The target is a carbohydrate binding module family 25 domain-containing protein from Halobacteroidaceae: MDDAKIEVKPTPITAGEKVTISYNGILAESGAEKVYLHAGIGFNDEWRDVTSIQMKKEDAEKWQAQLKVNTTDRFNFCFKDSAENWDNNQGSNWSFEVHDGQQYN

The starting antibody Fv, numbered sequentially along each chain, was: VH: QVQLVQSGAEVKKPGSSVKVSCKASGYTLSTHGISWVRQAPGQGLEWMGRILLYISMTNYAQKFQGRVTITADKSTSTAYMELSSLRSEDTAVYYCARIFTVSAKSQSLDYWGQGTTVTVSS VL: QSVLTQPPSASGTPGQRVTISCSGSSSLIGGSSVNWYQQLPGTAPKLLIYDNNKRARGVPDRFSGSKSGTSASLAISGLQSEDEADYYCAAFDFDLSVWVFGGGIKLTVL

The two are predicted to dock like this:
Amino acid sequence: MDDAKIEVKPTPITAGEKVTISYNGILAESGAEKVYLHAGIGFNDEWRDVTSIQMKKEDAEKWQAQLKVNTTDRFNFCFKDSAENWDNNQGSNWSFEVHDGQQYN
Amino acid sequence: QVQLVQSGAEVKKPGSSVKVSCKASGYTLSTHGISWVRQAPGQGLEWMGRILLYISMTNYAQKFQGRVTITADKSTSTAYMELSSLRSEDTAVYYCARIFTVSAKSQSLDYWGQGTTVTVSS
Amino acid sequence: QSVLTQPPSASGTPGQRVTISCSGSSSLIGGSSVNWYQQLPGTAPKLLIYDNNKRARGVPDRFSGSKSGTSASLAISGLQSEDEADYYCAAFDFDLSVWVFGGGIKLTVL
């Protein structure tokens, strides 16, 4: 049973195209005042170019961020609030391939 | 060997703009972000902004918002910082520095350019 | 606004151990890693310590960094005359997406 803590649209992520990340996990359920998408690229245990992007609250328990990922390195993320609470998927984070838009036809 | 080489010193009049270049060698520019830091005579380091190429993101210090533009050209391996509406207070040495990330919570500025002196005087 | 605070100066004699401090908020110091930069007179800053306590390439092991709570420290053992420089602590504030530098400390070797 999947409890859709996050949603990434579209999947697969295509380099240079907009992707929307939605979050409704424990930070949202706990009433966080601010939620940040904490993201980086590369190996999931060795992130590069790490940044935090403030998410937009869409309703009481749903937060969203829109961005473009301009590399085919893996895109990794977790979430934090303004009080230093983290939701890192029990240590696994979230990690997605980023495709270059080439399709084998 | 990673190296950041900046454009030469400039003398500017108040109200004009300056664009400082930072050419990267020894690595592929797009694999690391670039920060810009300035230092007025006798003063400390003041961060101006950065560019992250992988997520099409720039961030500027609030003090410079609206006056600074940071860009990069992958084909020439060069980052740029442009500061407009110059004032005498903008007289400083301007540095570019490469962003190095160790982990999700750990970033540093591991290589610095030699600096570009910009003097703003009437 | 995020701030890192350093004393303006420190001094020591050759062979001594000196400790240079840096303080900030728990969200900045605790939520990020602290870097130290050395700036010799007339030169660009150089990364000295990253990730709180790791030495950059070519940095002697007499330089060490640590952090505890809302404070970070740079220790220099076996002080030498060439250690006379300005030292800056810095951290990236991930909430605001800004780099924060301390005001710098001028170390004089007497």

Nothing here rests on a binding measurement; every structure and every outcome is a prediction.

We begin with VH T31A+Y54V, which was predicted to destabilize the complex severely. In the parent, meaning the best design so far, VH Tyr54 of CDR-H2 lay against target Ile41, Asp49 and Thr71 and shared a main-chain hydrogen bond with target Asn70. VH Thr31, in CDR-H1, bonded through its backbone to target Arg48. The variant could not be placed reliably on the target. Valine probably cannot cover the surface that a tyrosine ring does, although either substitution could have contributed.

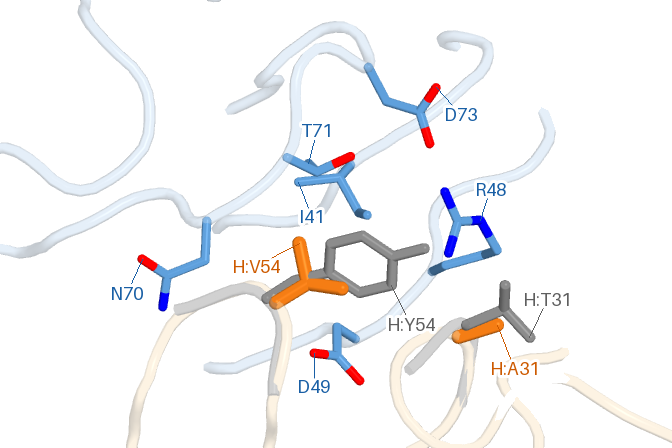
VH Y54V and T31A are shown near target Ile41, Arg48, Asp49 and Thr71, with old side chains in gray, new ones in orange and target residues in blue. These views use one predicted model apiece and draw its polar contacts as dashes; only those that persist from model to model count as bonds in the text.

Round two tried VH S56K+T101I, and the pair was predicted to be strongly deleterious. VH Ser56 had hydrogen-bonded to target Asn70, while VH Thr101, in CDR-H3, sat against target Trp47, Arg48 and Val50 and bonded to the backbone of target Asp49. No dependable binding geometry emerged. Both substitutions replaced a small hydroxyl-bearing side chain with a larger one, so crowding is a reasonable guess.

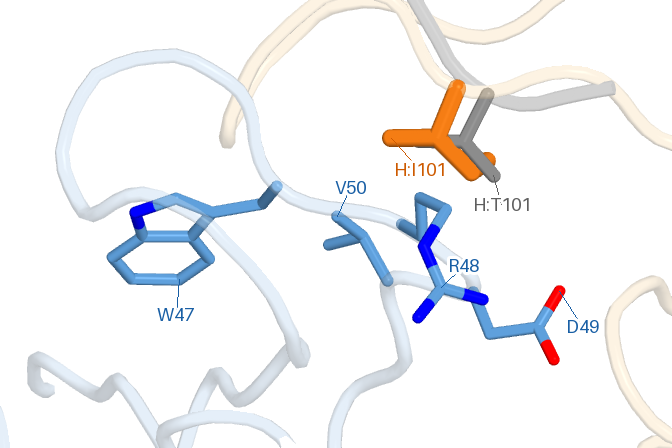
VH T101I is shown beside target Trp47, Arg48, Asp49 and Val50.

In round three, VL G31Q+S97N was predicted to stabilize the complex. VL Gly31, in CDR-L1, had only grazed target Glu84; glutamine rested against it and hydrogen-bonded to target Trp86. In CDR-L3, VL Asn97 kept the serine's bond to the backbone of target Ser52 and added one to target Thr51. Nearby, VL Ser26 and Ser27 gained bonds to target Glu84, whose close approach to the similarly charged VL Asp95 disappeared. Amides both donate and accept hydrogen bonds, which plausibly suited this surface, though their contributions could not be separated. This variant became the parent.

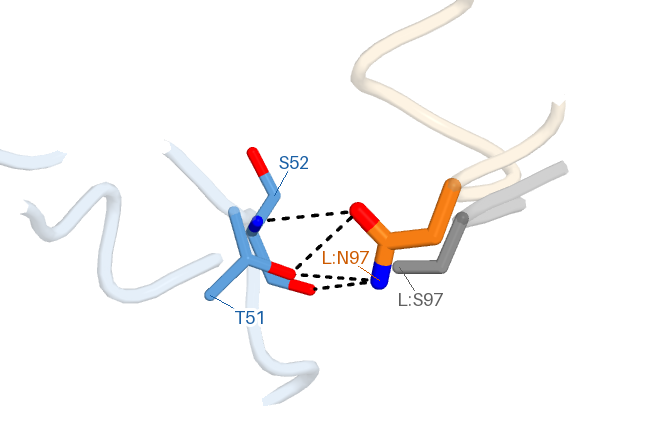
VL S97N is shown with target Thr51 and Ser52.

Next came VH I55E+V102F, predicted to destabilize the complex greatly. VH Ile55 had brushed target Thr51, Ile53, Leu67, Lys68 and Asn70, and VH Val102 had just reached target Glu46 and Trp47. The variant had no trustworthy placement. A charge beside hydrophobic residues or a bulky ring in CDR-H3 might have been responsible.

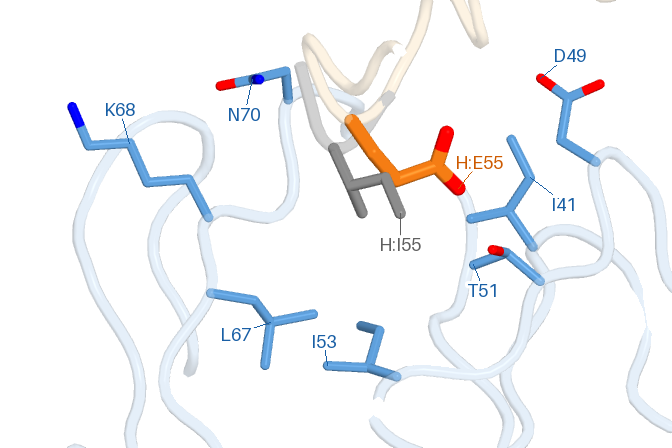
VH I55E appears among target Thr51, Ile53, Leu67, Lys68 and Asn70.

Round five introduced VH T31R+A104P, which was predicted to be beneficial. VH Pro104 preserved alanine's backbone hydrogen bond to target His38 and its contact with target Trp47. VH Arg31, however, showed a close approach of like charges with target Arg48 in place of the earlier backbone bond, and VH Thr101 lost its bond to target Asp49. These contacts do not explain the gain. Proline may have stiffened CDR-H3 in a useful shape, but neither substitution was tested alone. Both were carried forward.

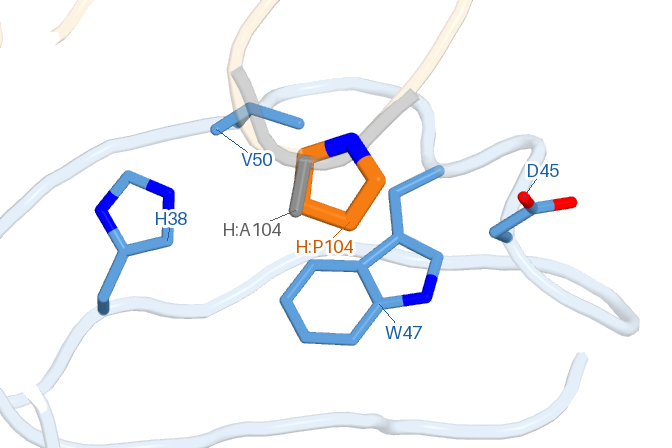
VH A104P is shown near target His38, Asp45, Trp47 and Val50.

For round six, VH L52F + VL S27I, the predicted effect was highly deleterious. VH Leu52 had nestled against target Asp49 and Thr51, and VL Ser27 had bonded through its backbone to target Glu84. With no credible model of the new complex, we can only suspect that the larger, rigid ring fitted poorly or that isoleucine disturbed CDR-L1.

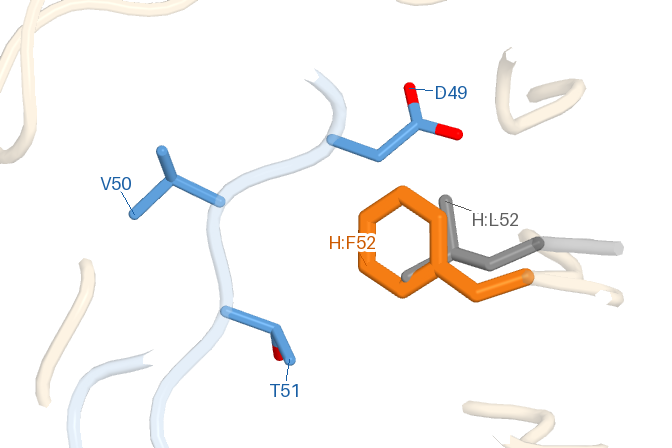
VH L52F is drawn with target Asp49, Val50 and Thr51.

VH L52K+P104E, in round seven, was predicted to destabilize the complex sharply. It put charges at two sites where nonpolar side chains had met the target: VH Leu52 at target Asp49 and Thr51, and VH Pro104 at target Trp47. You might expect lysine to pair with that aspartate, but no convincing bound arrangement appeared. Stripping water from the new charges may have cost too much.

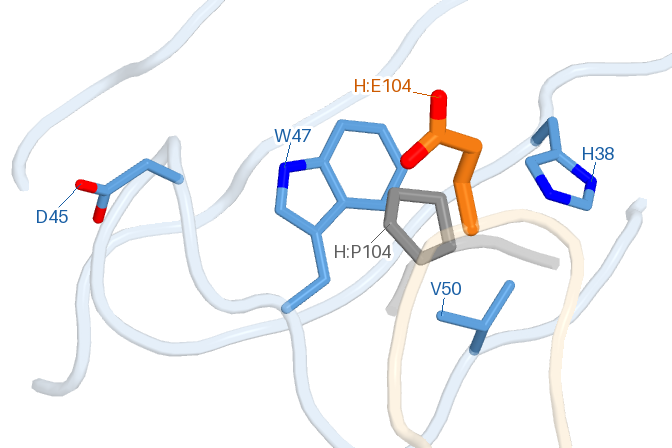
VH P104E is shown alongside target His38, Asp45, Trp47 and Val50.

Round eight combined VH I55T+M57L and was predicted to be neutral. VH Thr55 skimmed target Lys68 and Asn70, where isoleucine had lightly touched target Asp49, Thr51, Leu67 and Lys68. VH Leu57 leaned on target Ile53, whereas methionine had leaned on target Thr51. VH Arg31 also gained packing with target Arg48, and VH Tyr54 a backbone bond to target Asn70. The rearrangement apparently came out even, and the parent was retained.

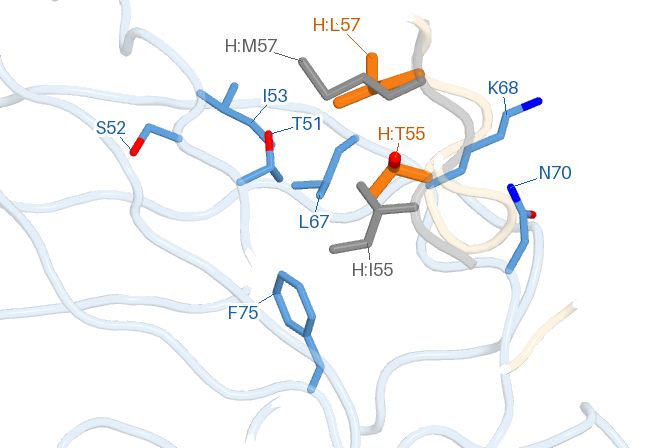
VH I55T and M57L are shown with target Thr51, Ile53, Leu67, Lys68 and Asn70.

In round nine, VH G33A+L52F was predicted to be severely deleterious. VH Gly33 had made glancing contact with target Asp49, the same residue that VH Leu52 rested on. The variant's position on the target was unresolved, but both substitutions added volume at one spot, which suggests crowding. Phenylalanine at VH position 52 had now appeared in two poor variants, each time with a companion.

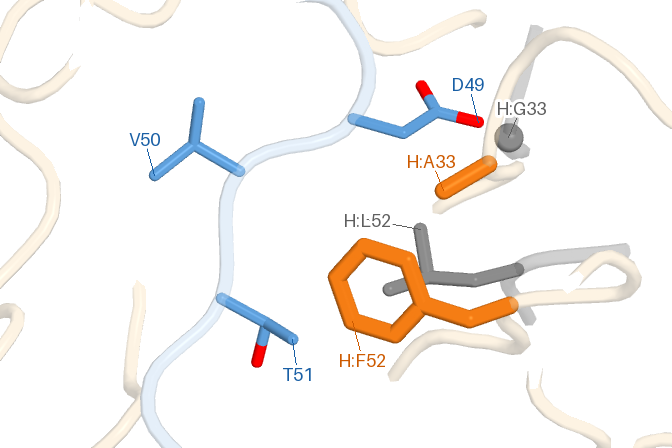
VH L52F and G33A appear beside target Asp49, Val50 and Thr51.

Round ten tested VH I55E alone, and it was predicted to destabilize the complex drastically. Isoleucine's light contacts with target Asp49, Thr51, Leu67 and Lys68 gave way to a complex that could not be modelled with confidence. Here the loss belonged to one substitution. Since polar but uncharged threonine had been tolerated in round eight, the likely trouble was a longer, negative side chain near target Leu67 and Asp49. Even a position with little contact could be selective.

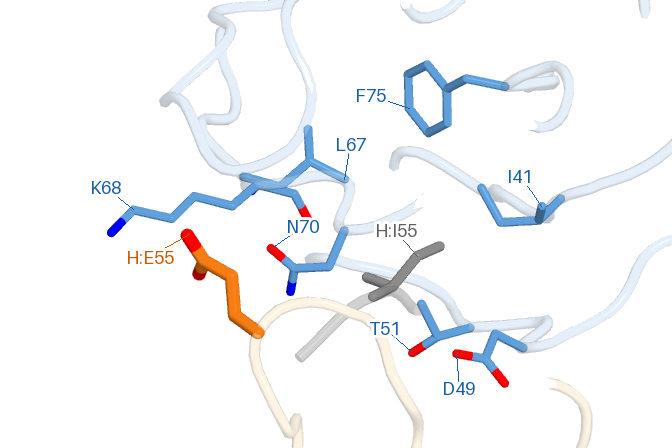
VH I55E, laid onto the parent's pose, is shown near target Asp49, Thr51, Leu67 and Lys68.

Round eleven paired VH I55E+P104Q, with a strongly deleterious predicted effect. The substitutions removed the isoleucine near target Leu67 and the proline against target Trp47, and the new contacts could not be established. Glutamate had been enough for a large loss by itself, so we learned only that glutamine did not rescue it.

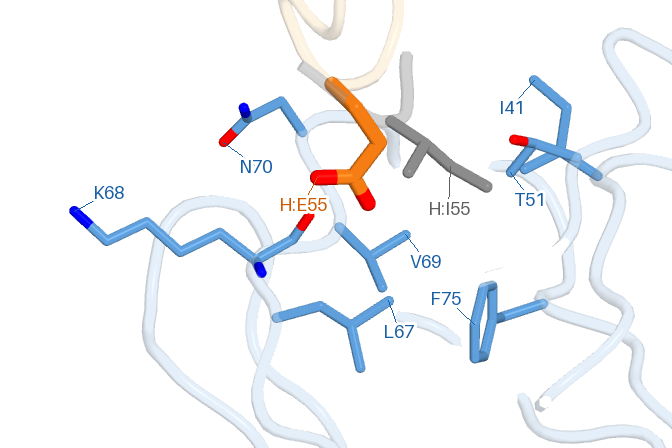
VH I55E is drawn among target Ile41, Thr51, Leu67, Lys68 and Phe75.

VL Q31Y, in round twelve, was predicted to destabilize the complex substantially. Tyrosine kept both the contact with target Glu84 and the hydrogen bond to target Trp86, and even added packing against that tryptophan. The visible cost was the bond from VL Ser26 to target Glu84. The ring may have unsettled the polar network around CDR-L1, though the contacts hardly account for so large a loss.

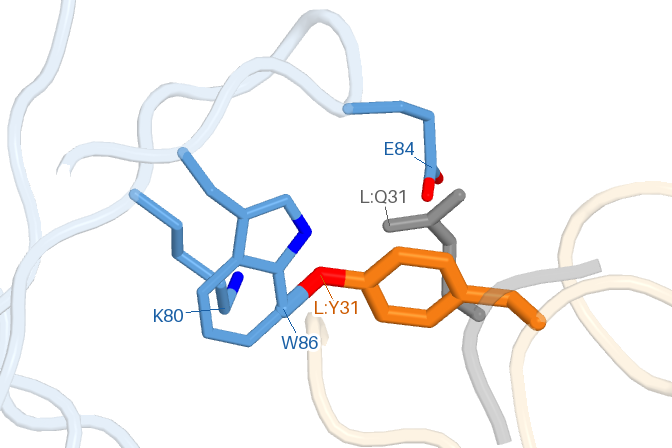
VL Q31Y is shown with target Lys80, Glu84 and Trp86.

Then VH L52K + VL N97Q, round thirteen, was predicted to be highly deleterious. In the parent, VH Leu52 and VL Asn97 converged on target Thr51, and the asparagine also bonded to the backbone of target Ser52. The variant had no reliable bound structure. Lysine may have buried a charge, or glutamine's extra methylene may have moved the amide out of register.

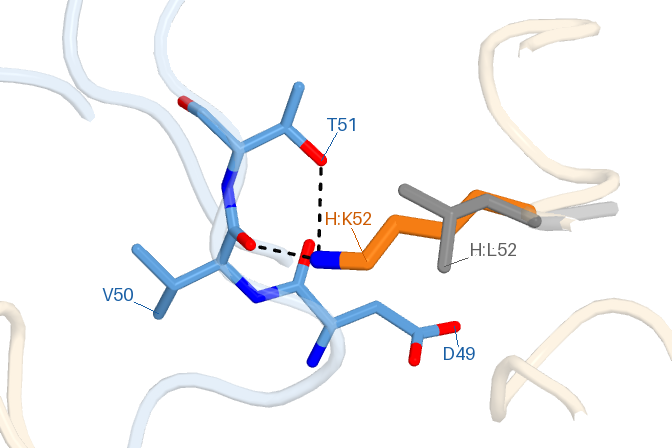
VH L52K appears next to target Asp49, Val50 and Thr51.

Round fourteen made the single substitution VH P104R, which was predicted to destabilize the complex. Arginine kept the backbone bond to target His38 and extended the packing from target Trp47 to His38 and Val50 as well. VH Thr101 also recovered its bond to target Asp49. More contacts thus accompanied a poorer prediction, perhaps because proline's compactness or rigidity was worth more than the added surface.

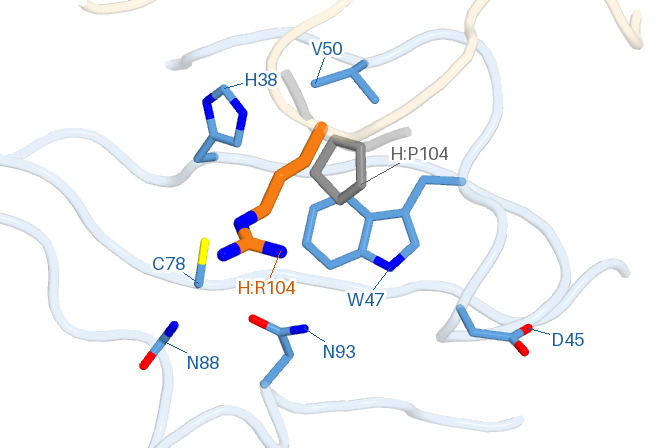
VH P104R is shown near target His38, Asp45, Trp47 and Val50.

With VH T101I + VL S26K, round fifteen, the predicted destabilization was large. VH Thr101 had lain against target Trp47, Arg48 and Val50, and VL Ser26 had hydrogen-bonded to target Glu84. As in round two, a variant carrying VH Ile101 could not be positioned with any certainty. That hinted at limited room, although losing the VL serine's bond could also have mattered.

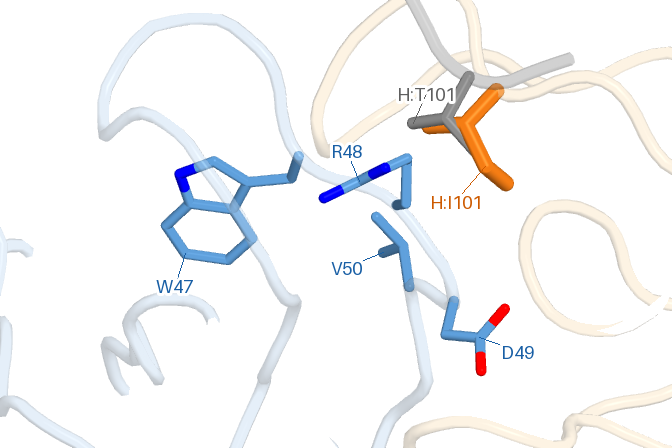
VH T101I is drawn against target Trp47, Arg48, Asp49 and Val50.

Round sixteen tried VH T101S, and it was predicted to stabilize the complex greatly. Serine kept the packing with target Arg48 but gave up that with target Trp47 and Val50. Meanwhile VH His32 settled against target Arg48, and VH Ile55 against target Leu67. Removing one methyl group may have let the neighbouring loops seat more closely, a reading consistent with both isoleucine variants. The substitution was kept.

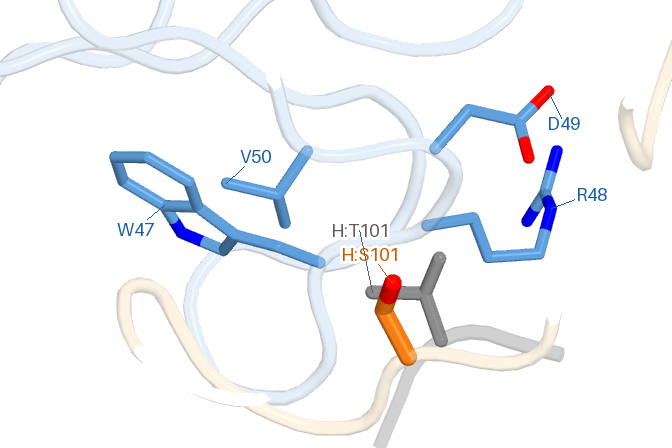
VH T101S is shown beside target Trp47, Arg48, Asp49 and Val50.

The best design overall carried VH T31R+T101S+A104P and VL G31Q+S97N: VH: QVQLVQSGAEVKKPGSSVKVSCKASGYTLSRHGISWVRQAPGQGLEWMGRILLYISMTNYAQKFQGRVTITADKSTSTAYMELSSLRSEDTAVYYCARIFSVSPKSQSLDYWGQGTTVTVSS VL: QSVLTQPPSASGTPGQRVTISCSGSSSLIGQSSVNWYQQLPGTAPKLLIYDNNKRARGVPDRFSGSKSGTSASLAISGLQSEDEADYYCAAFDFDLNVWVFGGGIKLTVL

It was predicted to form a far more stable complex than the starting design, and its interface was modelled with confidence. In that model, VH Arg31 remained near the like charge of target Arg48, but also bonded to it through the backbone and formed a salt bridge with target Asp73.

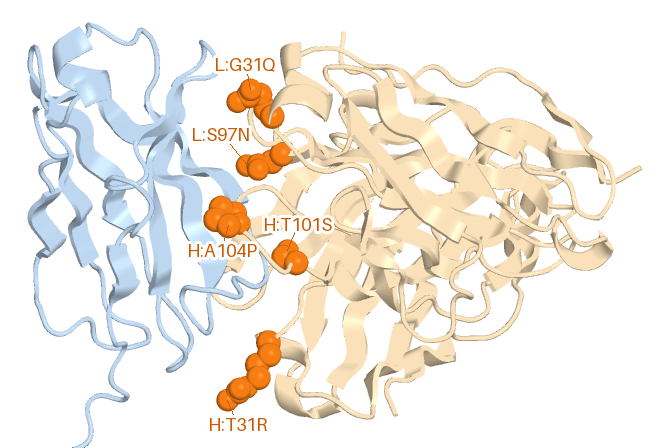
The whole final complex is shown with the target in pale blue, the binder in pale orange and the side chains that differ from the start as orange spheres.

So what did this target want from a binder? The predictions favored a close fit along the target stretch from Trp47 to Ile53. CDR-H2 supplied nonpolar and aromatic surface through VH Leu52, Tyr54 and Ile55, with VH Ser56 bonding to target Asn70. In CDR-H3, they favored a small serine at VH position 101, the clearest single gain, and proline over arginine at VH position 104. On the other chain, they favored the amides of VL Gln31 and Asn97, reaching target Trp86 and Thr51. VL Phe94 against target His38 and Val50, and VL Asp95 paired with target Lys80, also carried the interface but were never varied.

The firmest things to avoid, each tested alone, were glutamate at VH position 55, tyrosine at VL position 31 and, less severely, arginine at VH position 104. Paired substitutions also cautioned against added bulk or charge at VH position 52, a smaller residue at VH position 54 and a larger one at VH position 101. Across the series, the predictions favored side chains suited to the space and polarity of their site, even when those side chains touched less of the target.